Fitting a two-helix minibinder to a carboxypeptidase regulatory-like domain

How do you grip a surface made of short strands and glycine-rich loops? Glycines offer little but backbone, and the aromatic and charged side chains around them each need a suitable partner. That is the problem posed by this carboxypeptidase regulatory-like domain-containing protein from Planctomycetota. All structures and binding effects here are computed, not measured.

Target sequence: MSFKTYPTKVTITQKGQPLADASVTLHPLDPNGRGAQGKTDASGVAVMKSFGEGGAMAEGAMPGKYKVLVSKVLVPAGATATEGSDYDAAQSASADPYASAPKPLLPPKYNSWQQTPFECEVKESGPNEFTFDIPE

Starting 64-residue binder: SIELTDEEIDILLQYIFTLIFDLREEWEEAVKRGGVSEEDRREFREVMRMLERIYRKLLKRRLQ

Predicted structure:
Amino acid sequence: MSFKTYPTKVTITQKGQPLADASVTLHPLDPNGRGAQGKTDASGVAVMKSFGEGGAMAEGAMPGKYKVLVSKVLVPAGATATEGSDYDAAQSASADPYASAPKPLLPPKYNSWQQTPFECEVKESGPNEFTFDIPE
Amino acid sequence: SIELTDEEIDILLQYIFTLIFDLREEWEEAVKRGGVSEEDRREFREVMRMLERIYRKLLKRRLQ
Repeated sequence: MSFKTYPTKVTITQKGQPLADASVTLHPLDPNGRGAQGKTDASGVAVMKSFGEGGAMAEGAMPGKYKVLVSKVLVPAGATATEGSDYDAAQSASADPYASAPKPLLPPKYNSWQQTPFECEVKESGPNEFTFDIPE
Repeated sequence: SIELTDEEIDILLQYIFTLIFDLREEWEEAVKRGGVSEEDRREFREVMRMLERIYRKLLKRRLQ
């Protein structure tokens, strides 16, 4: 059984608007399948990549059915500390610790194998372009 | 032996997959910066194979 991937794109919208910087994960529904992951760009489009053997990566996804998980977190500005990292380290350290923690921006069900409403099937014949809307 | 619920397996699958992805990104950054040794490359591959093996075992368990 050969490991072959096919170009795969997933577009995510939220309330009909492109959702940028979201992590999209394809979890296989075939026990011999391989997962894929991508991150959405400004147009809400993620180009998927699959993991091979020993850390190798392949563009696209293997044919088969997948659960589709979506997550996005907000990293508060102080958490990255790119602004004034030399000058404001002490001030950032004194900030409310919870204010610096990443905040989930999507309901947890979209990042849950059991609860996600999203599925797709990657086919050799293509095109493998899927769109999912988060209505909330 | 370890007994895990389907939900626990799902969480593990998600986080192991994310870890594999993050470690690969870190590896690619290290390679671009240079200074990685052959020993570093062997260790990276061993860790990745181990994580990939765990992922496959959990996936098969989940989808039996």

Edits are always on the binder, and target residues are labelled as such. Each trial is compared with the parent sequence, the best design so far, which changes only when I say so.

1. Here's what D10→K does to this binder: it sharply lowers predicted affinity. D10, on helix 1, lies against target W113, and with lysine no reliable pose emerges. That spot may not suit a longer, positive side chain.

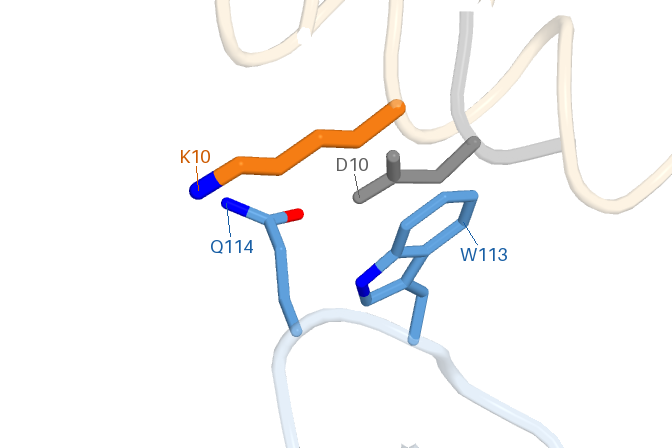
D10→K beside target W113 and Q114, with the old side chain gray, the new one orange and target residues blue. Each close-up shows one of several predicted models, with close polar atoms joined by dashes; a bond that most other predictions lack is treated as absent in the text.

2. In our computational screen, R24→K + E52→Q + K60→R is predicted to leave binding about unchanged. K24 keeps arginine's hydrogen bond to the target G55 backbone. On helix 2, Q52 trades backbone bonds at target G54 and G55 for one at G52, while R60 adds a bond to target N32. These conservative swaps seem to balance out.

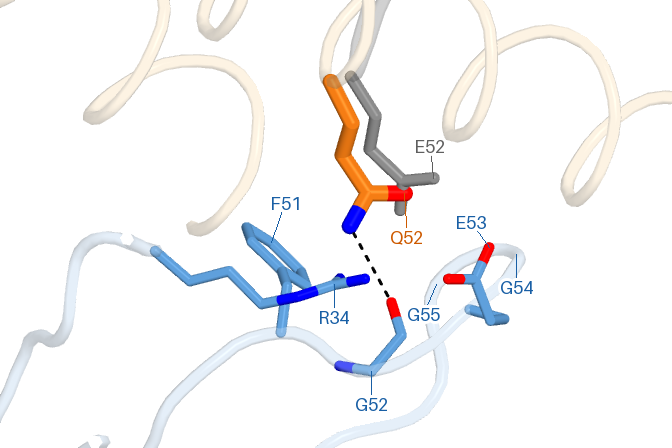
E52→Q near target R34 and the F51–G55 stretch.

3. The F44→T variant is predicted to bind worse. F44, on helix 2, rests on target G55, whereas threonine makes no lasting contact. Trial 2 lost that contact harmlessly, so the cost may lie within the binder: threonine is smaller and a poorer helix former.

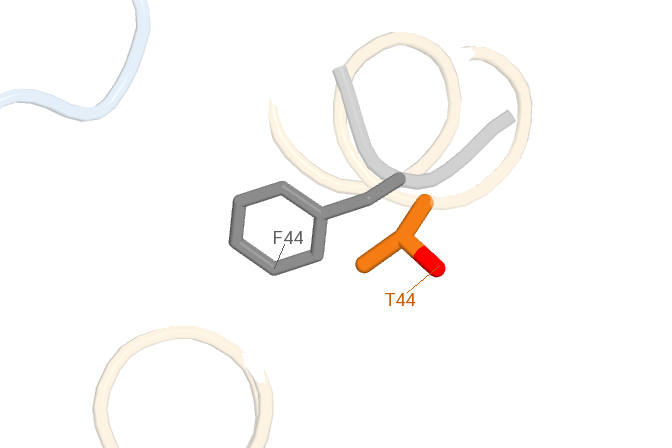
F44→T, with the old binder laid onto the new pose and no target residue close enough to draw.

4. For the Q14→N variant, predicted affinity holds steady. The shorter amide keeps the hydrogen bond to target N111 and adds one to target H27, with no evident net benefit.

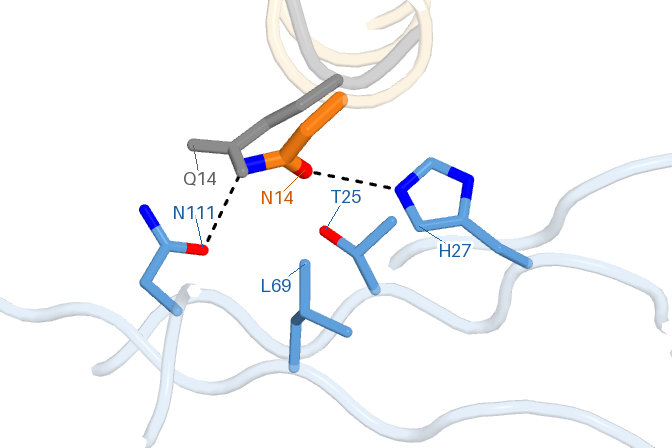
Q14→N among target T25, H27, L69 and N111.

5. With F21→L + E28→P + E52→D installed, the binder is predicted to be roughly equivalent. L21 keeps target Q37 and F51 but loses M57, which P28 also misses. D52 exchanges its backbone bonds for a salt bridge with target R34, perhaps offsetting the lost packing.

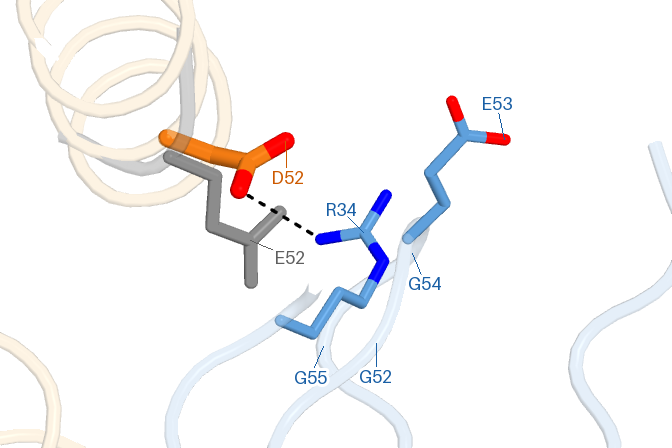
E52→D near target R34 and the G52–G55 stretch.

6. Here's what Q14→N + E26→M + E52→Q + K60→R does: it raises predicted affinity, giving a new parent sequence. N14 bonds to target H27 and N111, Q52 to target R34 and the G52 backbone, and R60 to target N32. M26 has no stable target contact. The other three edits already appeared in neutral trials, so the gain could come from their combination or indirectly from M26.

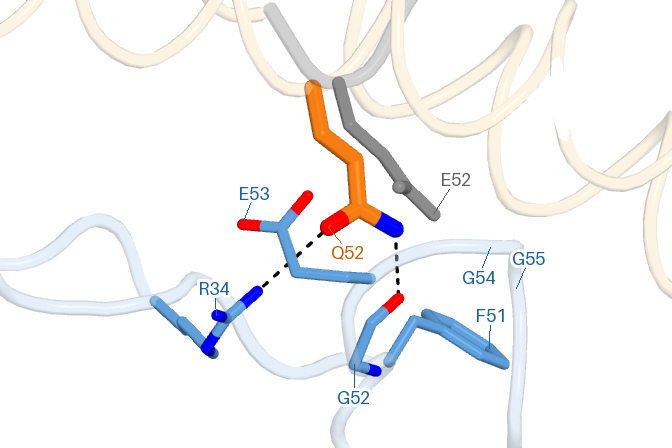
E52→Q with target R34, G52 and neighbouring residues.

7. In our computational screen, N14→Q + F21→S + Q52→H makes little difference to predicted binding. Q14 now bonds to the backbone of target N111 and W113, and S21 keeps target Q37 but loses F51. H52 gives up target R34 yet holds the G52 backbone and leans on F51, possibly compensating.

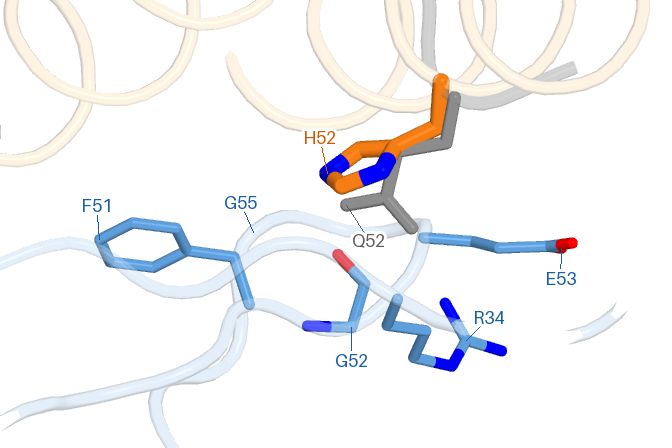
Q52→H beside target R34, F51, G52 and E53.

8. The T18→I + R62→K + L63→A variant is expected to bind less well. I18 loses a faint contact with target Q37, while K62 stays on target W113. At the end of helix 2, L63 covers target L29, D30 and P31, but alanine reaches only P31, and binder L59 slips off target W113. Thinner packing here is a plausible cause, though no edit is isolated.

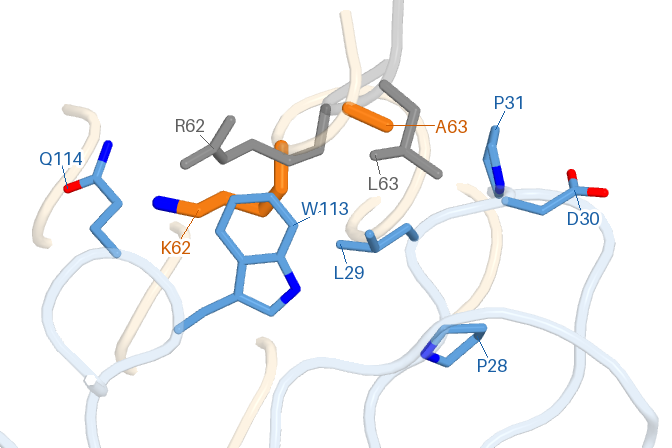
L63→A + R62→K against target P28–P31, W113 and Q114.

9. For the F21→R + M48→F + Y55→A + R62→K variant, predicted affinity declines steeply, and no dependable pose is found. The edits put a charge where F21 meets target F51, a rigid ring where M48 meets target G54 and G55, and a mere methyl where Y55 meets target H27 and P28. They also alter a contact with target W113, so the blame can't be apportioned.

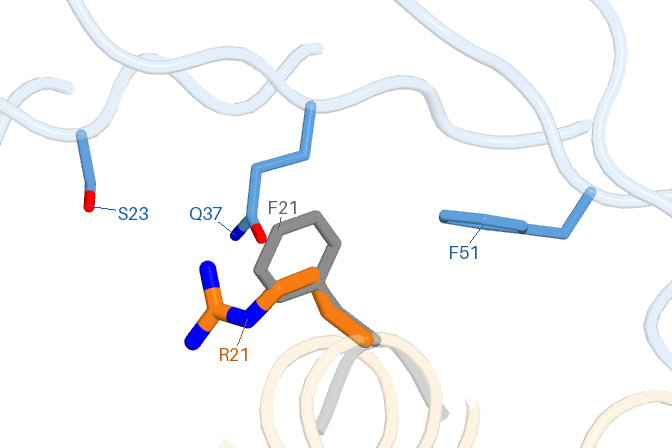
F21→R near target S23, Q37 and F51, with the variant laid onto the earlier design's pose.

10. With F17→M + F44→L + L59→A + R60→M installed, the binder is expected to be far inferior. There is no trustworthy pose to inspect. In the parent sequence, F17 sits across the target strands around H27, L59 covers target P28, P31 and W113, and R60 bonds to target N32. Disturbing these together, along with F44, may remove too much support.

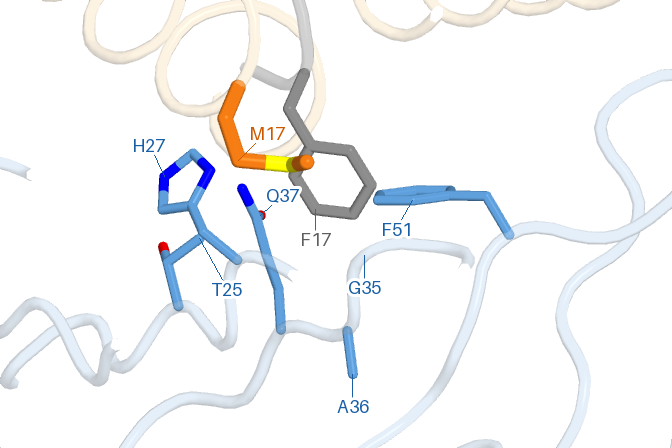
F17→M by target T25, H27, G35, A36, Q37 and F51.

11. Here's what N14→W + R24→M + R45→N + Q52→N does: it greatly lowers predicted affinity, leaving the pose unresolved. Tryptophan puts a bulky ring where a small amide bonds to target H27 and N111, so crowding is one possibility. M24 also lacks arginine's donor for target G55, and N45 and N52 shorten the reach toward the target's glycine-rich stretch.

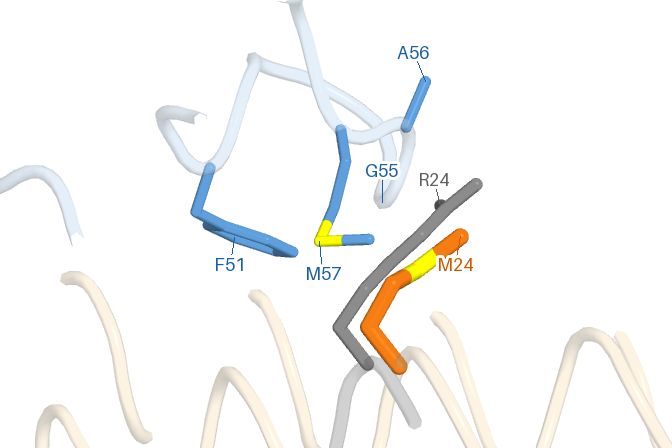
R24→M near target F51, G55, A56 and M57.

12. In our computational screen, N14→D + I20→M + R24→G is predicted to leave binding much the same. D14 only grazes target H27 and N111, M20 stays on target F51, and G24 gives up the bond to target G55. Binder F21 and E28 settle onto target M57, which may repay those losses.

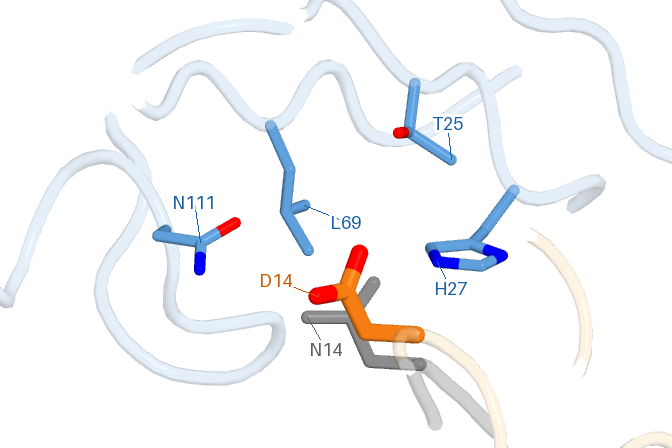
N14→D among target T25, H27, L69 and N111.

13. The R24→L variant is predicted to bind worse. Leucine touches target F51, G55, A56 and M57 but cannot bond to the backbone. Glycine couldn't either, so that alone is a weak explanation. The branched side chain may instead nudge the interface out of register, since binder Q52 loses its bonds to both target R34 and G52.

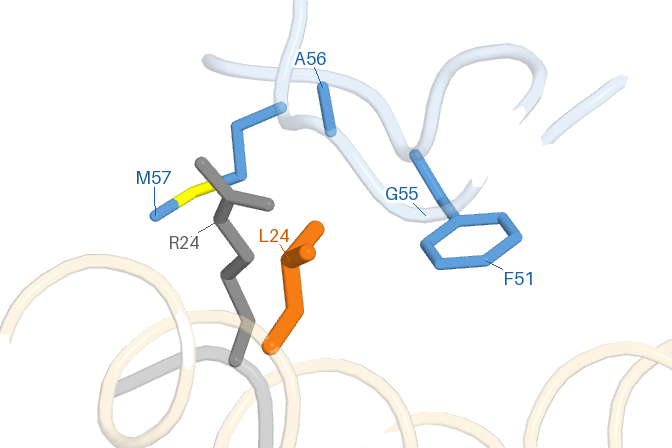
R24→L against target F51, G55, A56 and M57.

14. For the D10→S + F17→Y + R45→P + Y55→V variant, predicted affinity declines. S10 only brushes target W113, Y17 keeps just target H27 from phenylalanine's broad footprint, and V55 loses contact. P45 still meets target G54, but proline may distort helix 2. Any of these could contribute.

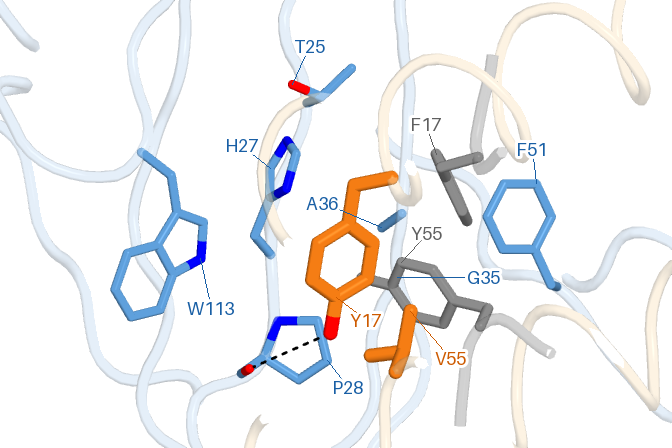
F17→Y + Y55→V around target H27, P28, G35 and F51.

15. With F17→L installed, the binder is predicted to be far superior, and it becomes the parent sequence. Leucine's footprint is smaller, covering target H27, G35 and F51. However, binder T18 now bonds to target Q37, and binder F21 shifts from target F51 onto A36 and K49. I infer that the ring was slightly too large and that leucine lets helix 1 seat better.

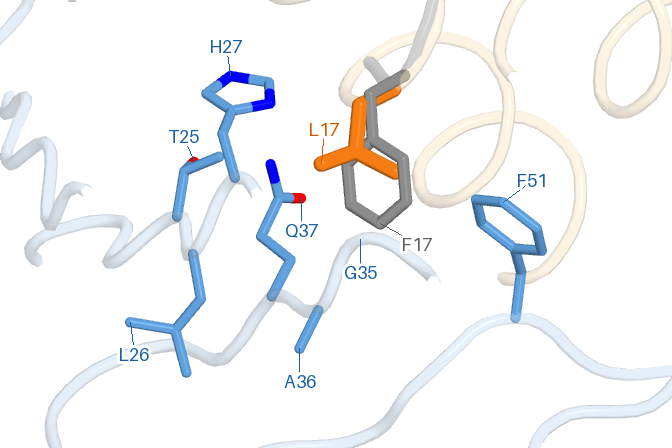
F17→L among target T25, H27, G35, Q37 and F51.

16. Here's what D10→L + R24→A + Y55→M does: it sharply lowers predicted affinity, with no credible pose. The edits remove the carboxylate beside target W113, the hydrogen bond to target G55 and the one to target H27. Trial 1 makes position 10 a suspect, without settling the matter.

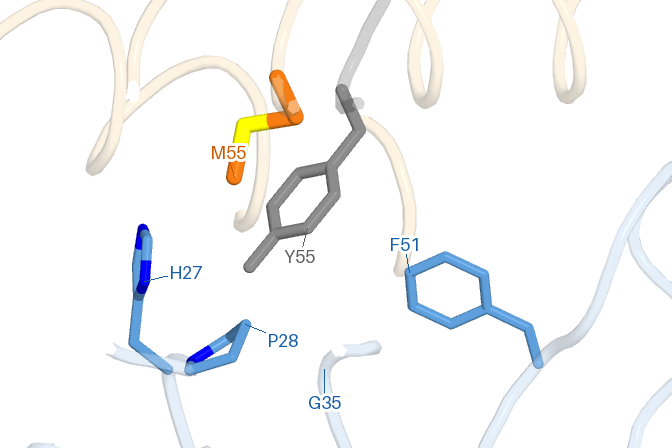
Y55→M near target H27, P28, G35 and F51.

17. In our computational screen, D10→Y + F21→H + R62→F + L63→V is predicted to weaken binding severely, and the pose is again uncertain. Two new rings replace charged residues beside target W113 and might crowd it. Histidine also makes the contact around target Q37 and K49 more polar, while valine offers less reach toward target L29–P31.

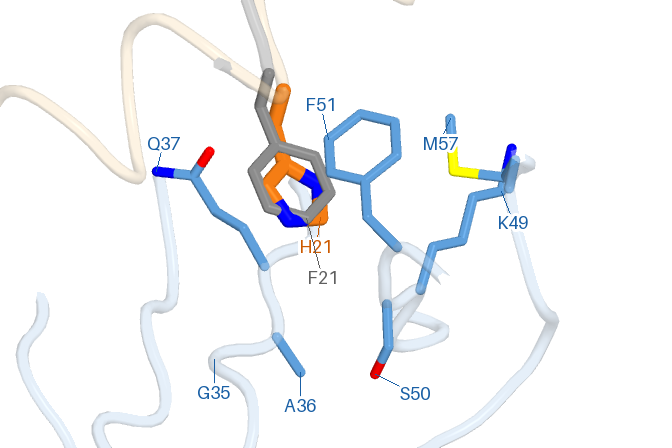
F21→H by target A36, Q37, K49, F51 and M57.

18. The T18→N + R24→G + R45→E variant is expected to bind better, and it becomes the parent sequence. N18 keeps the bond to target Q37, G24 gives up the one to target G55, and E45, like arginine, only skims target G54. Meanwhile binder E25 forms a salt bridge with target K49, binder E28 reaches target M57, and binder F21 returns to target F51. Removing arginine's bulk may allow this, but the three edits share the credit.

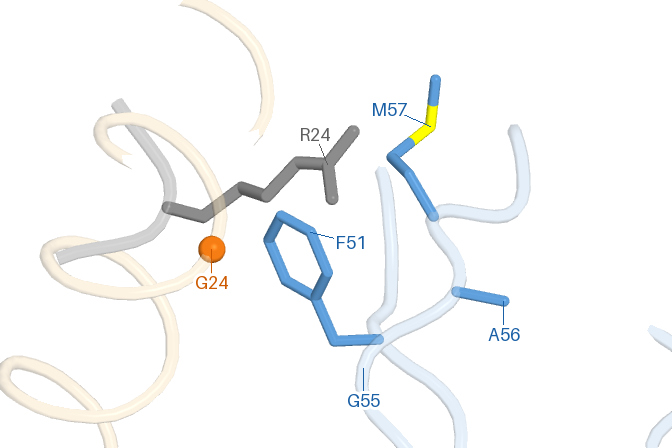
R24→G near target F51, G55, A56 and M57.

19. For the Y55→L variant, predicted affinity holds roughly steady. Leucine loses tyrosine's hydrogen bond to target H27 and its packing on H27 and P28. Binder N14 and L17 make new contacts with target H27 and T25 respectively, perhaps compensating. The tyrosine looks replaceable, though the parent sequence keeps it.

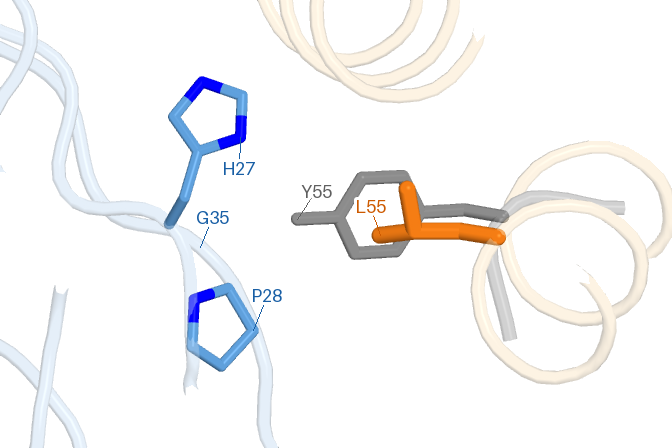
Y55→L near target H27, P28 and G35.

The best design comes from trial 18 and is predicted to bind far better than the start, with a confidently modelled interface. It carries Q14→N + F17→L + T18→N + R24→G + E26→M + R45→E + E52→Q + K60→R.

Final sequence: SIELTDEEIDILLNYILNLIFDLGEMWEEAVKRGGVSEEDRREFEEVMRMLQRIYRKLLRRRLQ

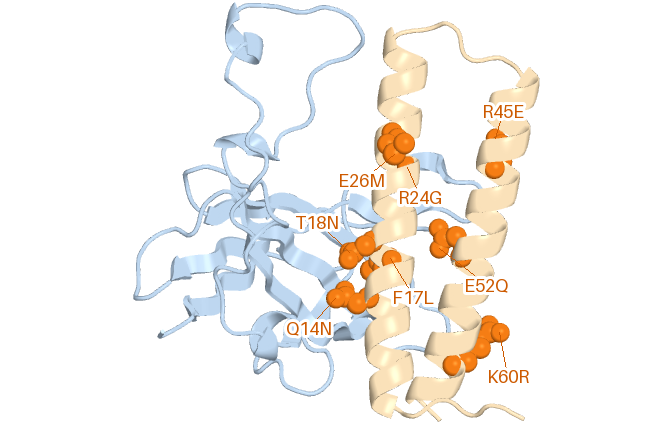
The final complex, with the target pale blue, the binder pale orange and side chains that differ from the start as orange spheres.

So what does this target want? On helix 1, the predictions favor leucine over phenylalanine at 17, against target H27 and G35, the clearest single gain. Around it they favor D10 and L13 on target W113, amides at 14 and 18 for target N111 and Q37, F21 near target F51, and E25 opposite target K49. Position 24 can be as small as glycine.

On helix 2, they favor F44 and M48 along target G54 and G55, and a polar residue at 52 for target R34 or the nearby backbone. L59 and L63 supply nonpolar cover for target P28–P31 and W113, with R60 bonding to target N32.

The predictions argue against lysine at 10, leucine at 24 and threonine at 44. Bulk at 14, charge at 21 and alanine at 59 or 63 also look risky, though those were tried only alongside other edits.